User: The target is the flagellar FliJ protein from Halioglobus.

Target sequence: MKTDAVNYLKDKAEQKKLSDTACFSRDRASKAHLQEQCNALHAYRNEYREKLRLALIEGSPLQLVQEYQVFIGSLDRAIEHANLSMERQERDIEQSMLNMKDSIREHASLNALCTRREERQIEEKNKRELKEMDMIVTSLYQRKQRSEL

Starting binder: SKKKLNSLDLPMIRRLLPILVELFIFFAASGDEPGAEAVHDAMKLVIQLAKENNDPPAFEELPKLTDEEGIEDFMRIFESDDDDDDDDDDED

Here is the predicted structure of the unmutated complex.
């Protein structure tokens, strides 16, 4: 296989590694943001639940209690859907992580191959040049030995 | 009496609404229509509670919503205010 073809495959693998890494990073960031918003919403829902508990102890009007219950219920539904979305995002993160790991391994394998082929070519060139120099020196030395007789 | 909720509720409602708007925009952009619907229902209730407890405002402009669809839905709610509201005549 030509060196150009292996370098081309390495470069394509590098582009895929970069793309898959970006996809993984984006998927993680998206889930982290949703988690943050869901945590904030959960904190507010708990705060309203505490207010409702106190209102019941102090004997608040029934309509006020019902209004808080309806509102807390709406927050619970929003939280439920956020949790479902985060579950889907976790599966997406798992897949994009596997894709990234595969791309990293493929690029590393092709890079190692390219490096070994380049090193071997350099070594072969150096060995040929050294052999050519040895032949020249040997020839010159043999000429010199003959001329001294 | 159903004239007022506690005064602490309005500040909490104002802090909560931006979170709901961001979640609505997220679910809408993600194509999660049931999630967007659930958040939109919560937003309607927040706005209704704010109106029932505080005659004031025309909502002060919230700090920027980041998506024109969310902004348009929010502004549509304000526009329909004029239609409101024979239900405010609820006597206790």

Model: All structures and binding outcomes here are computed predictions, not measurements.

User: What does L8->W + L16->V do to the binder?

Model: Predicted binding is about the same, so the starting design remains the incumbent. Loop residue L8 has no consistent contact, whereas W8 lies against target Y48, E67, Y68 and F71 and hydrogen-bonds to E67. In helix 1, L16 touches target Y44 and F71, but the shorter valine reaches only Y44. A gain at one position may offset a loss at the other.

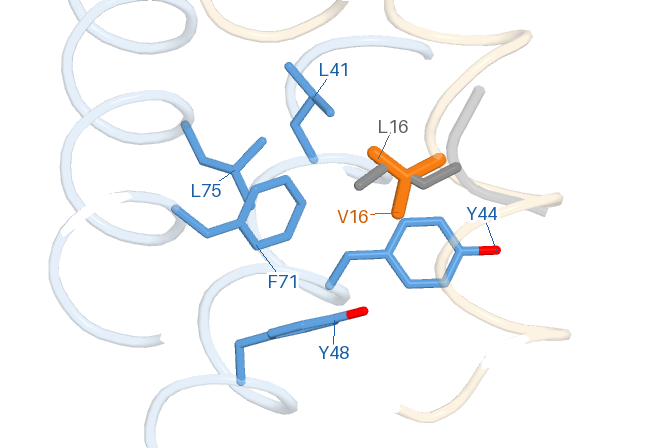
L16->V near target Y44 and F71, with the old side chain gray, the new one orange and target residues blue. Here and below, any dashes link polar atoms that lie close in one sampled model; the description keeps to bonds found in a majority of the models.

User: What about I19->T + A38->P?

Model: This variant is a poorer predicted binder, with no reliable placement on the target. In the incumbent, I19 of helix 1 rests on target Y44, and A38 of helix 2 on target R77. Threonine offers less nonpolar surface and proline can distort a helix, so either could be responsible.

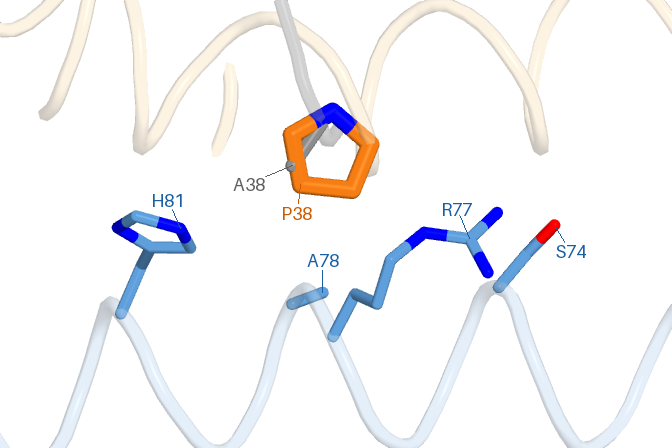
A38->P with target S74, R77, A78 and H81.

User: And P34->E?

Model: It is predicted to stabilize the complex and becomes the incumbent. Early in helix 2, P34 only grazes target H81, while the longer glutamate settles against it. Binder D32 trades its salt bridge with target R88 for a hydrogen bond to H81, and binder D41 pairs with target R77. An acid plausibly suits this basic patch, even though binder A42 and L49 lose contacts.

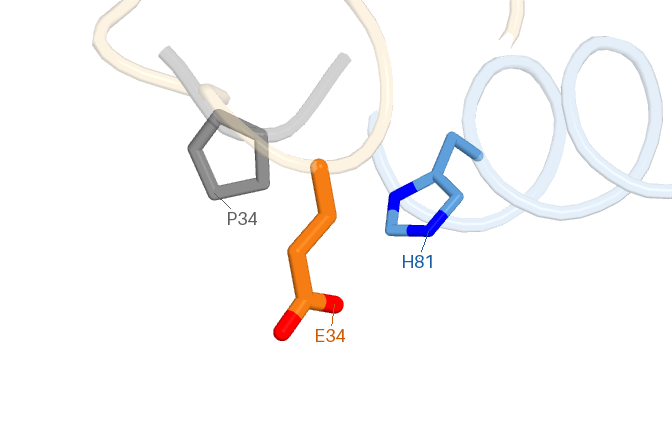
P34->E beside target H81.

User: How does L5->Y + R15->P compare?

Model: The calculation favors the pair, and both replacements are carried forward. Loop position 5 holds no lasting contact before or after. In helix 1, R15 lies along target Y44 and hydrogen-bonds to it, whereas proline just brushes it. Binder I13 gains target Y48 and F71, and binder E52 no longer sits near the similarly negative target E67. The benefit may be indirect, and neither replacement can be credited alone.

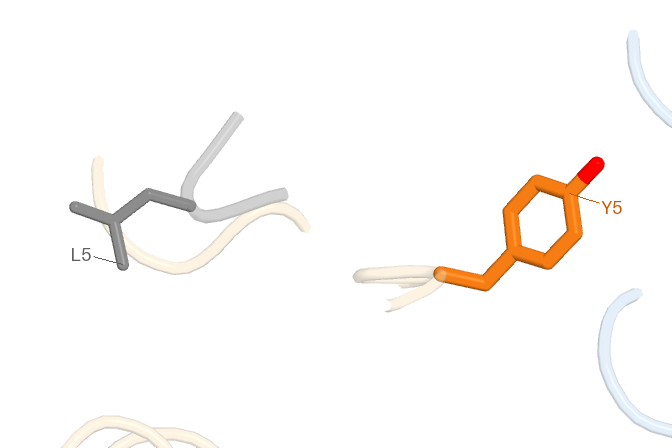
L5->Y, with the old binder laid onto the new pose and no target residue near enough to draw.

User: What happens with G35->L?

Model: It is predicted to bind far worse. G35 in helix 2 skims target H81, and with leucine there the complex cannot be modelled with confidence. There may be too little room for a bulky side chain.

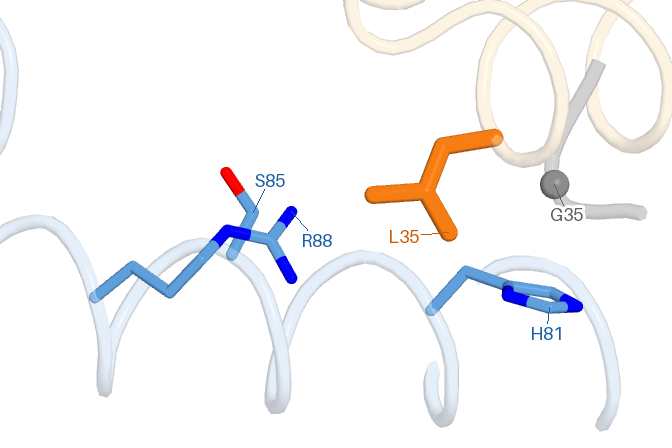
G35->L with target H81, S85 and R88.

User: And L20->Q?

Model: The calculation strongly disfavors it and finds no dependable binding arrangement. L20 in helix 1 makes only marginal contact with target L41, which hardly explains so large an effect. Leucine may instead support the binder's own hydrophobic core, where a polar amide would fit poorly.

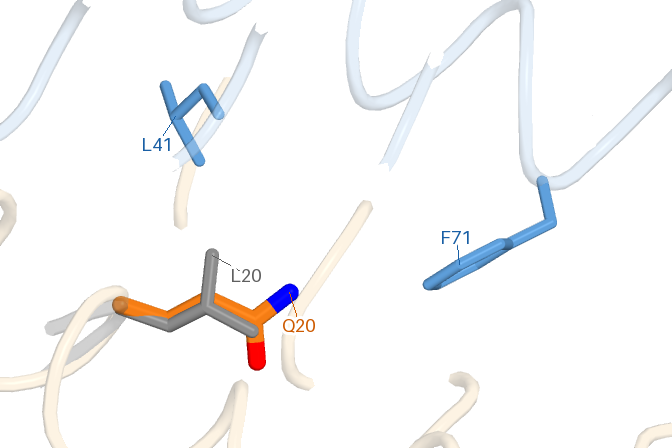
L20->Q with target L41 and F71.

User: What comes of M12->R + G35->A?

Model: Together they are computed to be highly unfavorable. M12 in helix 1 contacts target E47 and has a backbone hydrogen bond to target Y44. Arginine shifts that bond to Y48 and forms a salt bridge with E47, but also brings positive charge up to target K51. A35 presses against target H81, while binder D32 loses its hold on H81 and binder F26 loses target S85. Charge repulsion, crowding at position 35, or both could be the cause.

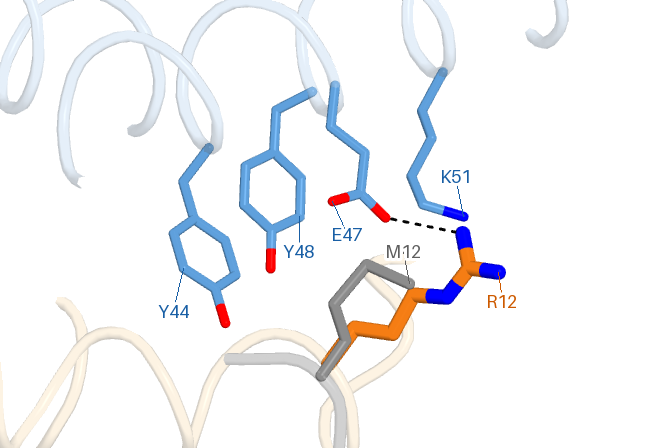
M12->R with target Y44, E47, Y48 and K51.

User: How does L16->A fare?

Model: It is a much poorer predicted binder. Alanine keeps target Y44 but cannot reach F71, and new contacts from binder I19 and L20 to target L41 do not compensate. Valine also loses F71, but it is larger and comes with W8 covering that ring, which may explain why that variant holds level.

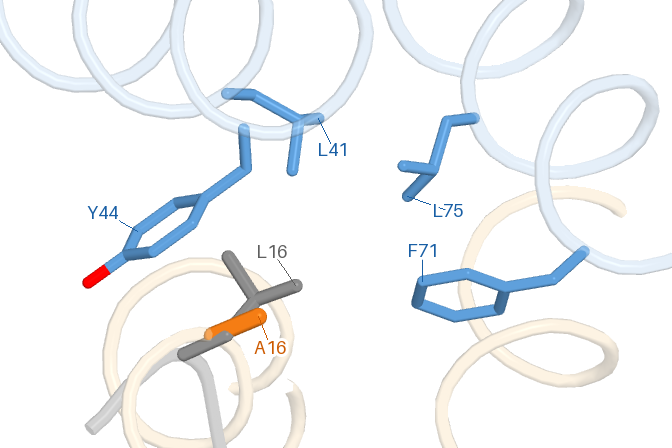
L16->A with target L41, Y44, F71 and L75.

User: What about M12->Q?

Model: Predicted binding hardly changes, so the incumbent keeps M12. Glutamine retains the backbone bond to target Y44 and hydrogen-bonds to target E47 and K51. A neutral amide can partner both charges, apparently serving about as well as methionine's contact with E47.

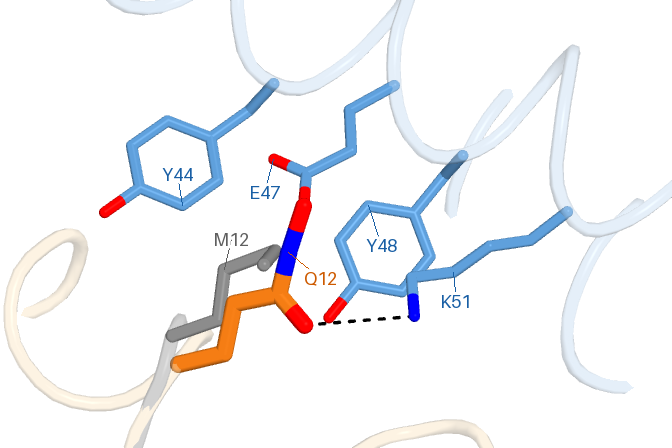
M12->Q with target Y44, E47, Y48 and K51.

User: And S7->Y?

Model: The calculation rates it level with the incumbent, which stays. Loop residue S7 touches target L64 and bonds through its backbone to target Y68. Tyrosine keeps both and adds target A55 and S60, with a hydrogen bond to S60. The contacts do not explain why this brings no gain.

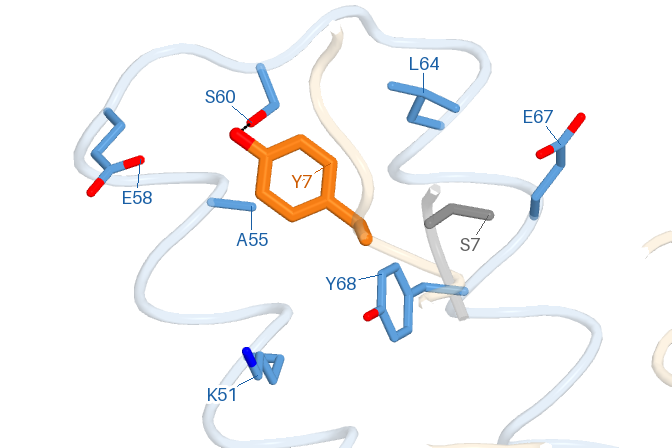
S7->Y with target A55, S60, L64 and Y68.

User: What does L16->N do?

Model: It is predicted to destabilize the complex severely. Leucine bridges target Y44 and F71, whereas asparagine yields no trustworthy model of the bound state. Along with the alanine variant, this suggests that the site needs both bulk and nonpolar character.

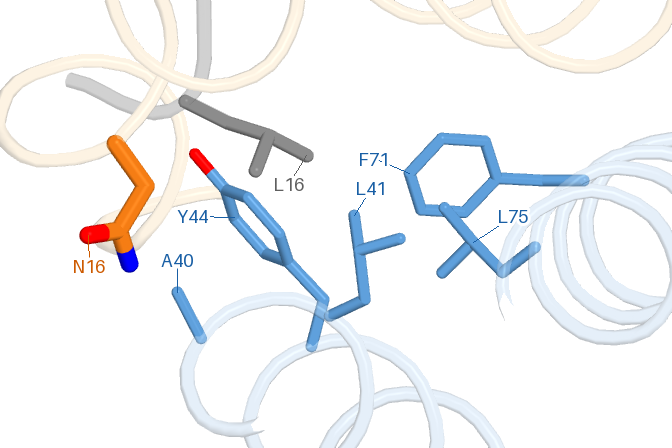
L16->N with target L41, Y44, F71 and L75.

User: How about V46->G?

Model: This is a better predicted binder and takes over as the incumbent. Position 46 in helix 2 is only at the edge of contact with target F71 either way, so its own contacts do not explain the gain. Binder Y5 now meets target P61, P15 meets Y44 and L16 meets Y48, while binder I13 and L23 lose contacts. Removing the side chain may let the helices settle differently.

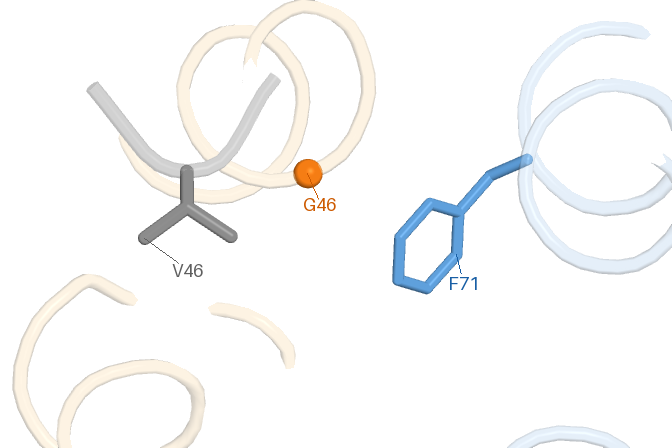
V46->G near target F71.

User: And L49->M?

Model: It is computed to be essentially neutral and is not kept. L49 in helix 2 lies against target E67 and F71, and methionine against Y68 and F71. Both are flexible enough and nonpolar enough to cover F71, which may be what matters.

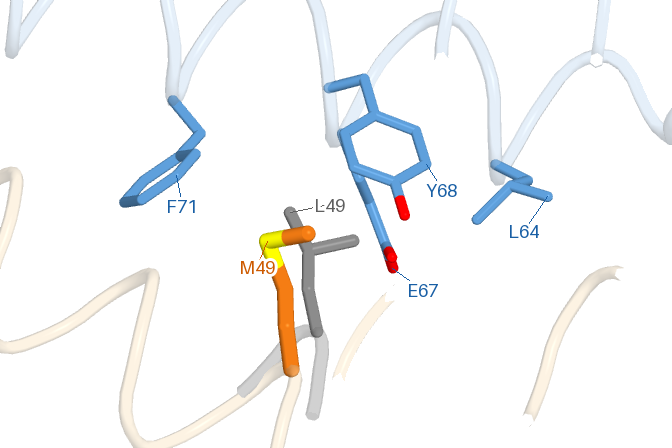
L49->M with target E67, Y68 and F71.

User: What about L49->H?

Model: This variant is predicted to bind worse. Histidine hydrogen-bonds to target E67 but gives up F71, and binder L8 loses target Y48 and F71. The polar bond seems a poor exchange for that hydrophobic cover.

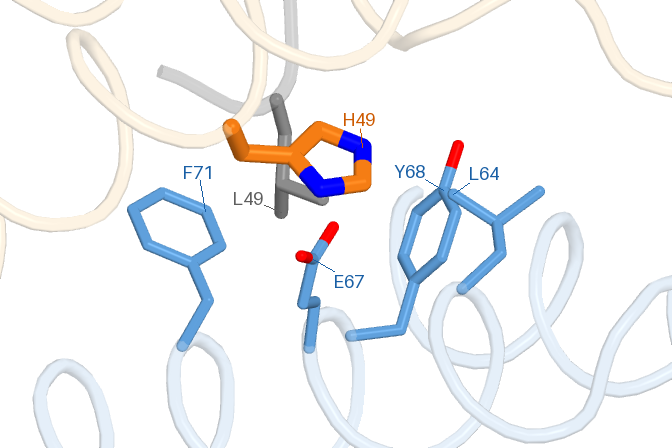
L49->H with target E67, Y68 and F71.

User: And G35->L + L45->A?

Model: The pair is heavily disfavored by the calculation, leaving the binder's position uncertain. In the incumbent, G35 lightly meets target H81, and L45 in helix 2 covers target V70 and F71. Alanine would offer less cover, but G35->L is already very unfavorable alone, so the effect of L45->A is unknown.

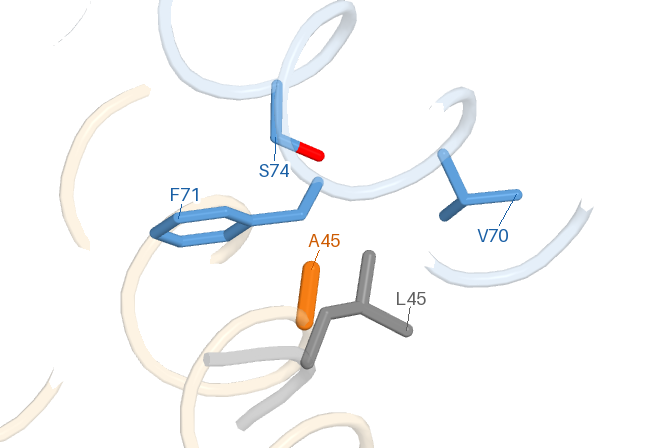
L45->A with target V70, F71 and S74.

User: Which design is best overall?

Model: The incumbent, carrying L5->Y + R15->P + P34->E + V46->G, is predicted to bind far better than the start, with a confidently modelled interface.

Final binder: SKKKYNSLDLPMIRPLLPILVELFIFFAASGDEEGAEAVHDAMKLGIQLAKENNDPPAFEELPKLTDEEGIEDFMRIFESDDDDDDDDDDED

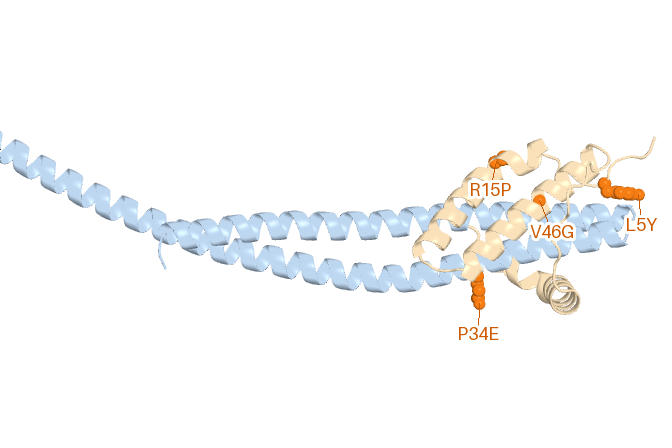
The final complex, with the target pale blue, the binder pale orange and side chains that differ from the start as orange spheres.

User: What does this target want from a binder?

Model: The predictions favor nonpolar cover for target Y44, Y48 and F71. Binder L16 is central, supported by L8, I19 and L45, with leucine or methionine at 49. Around target R77 and H81 they favor acids, namely binder D32, E34 and D41, with binder F26 and F27 providing aromatic contacts nearby. Glycine is preferred at binder positions 35 and 46, while position 7 accepts serine or tyrosine, and position 12 methionine or glutamine.

The calculations argue against alanine at 16, bulk at 35, and polar replacements at 16, 20 or 49. Arginine at 12 and proline at 38 are suspect, though each appears only alongside another replacement.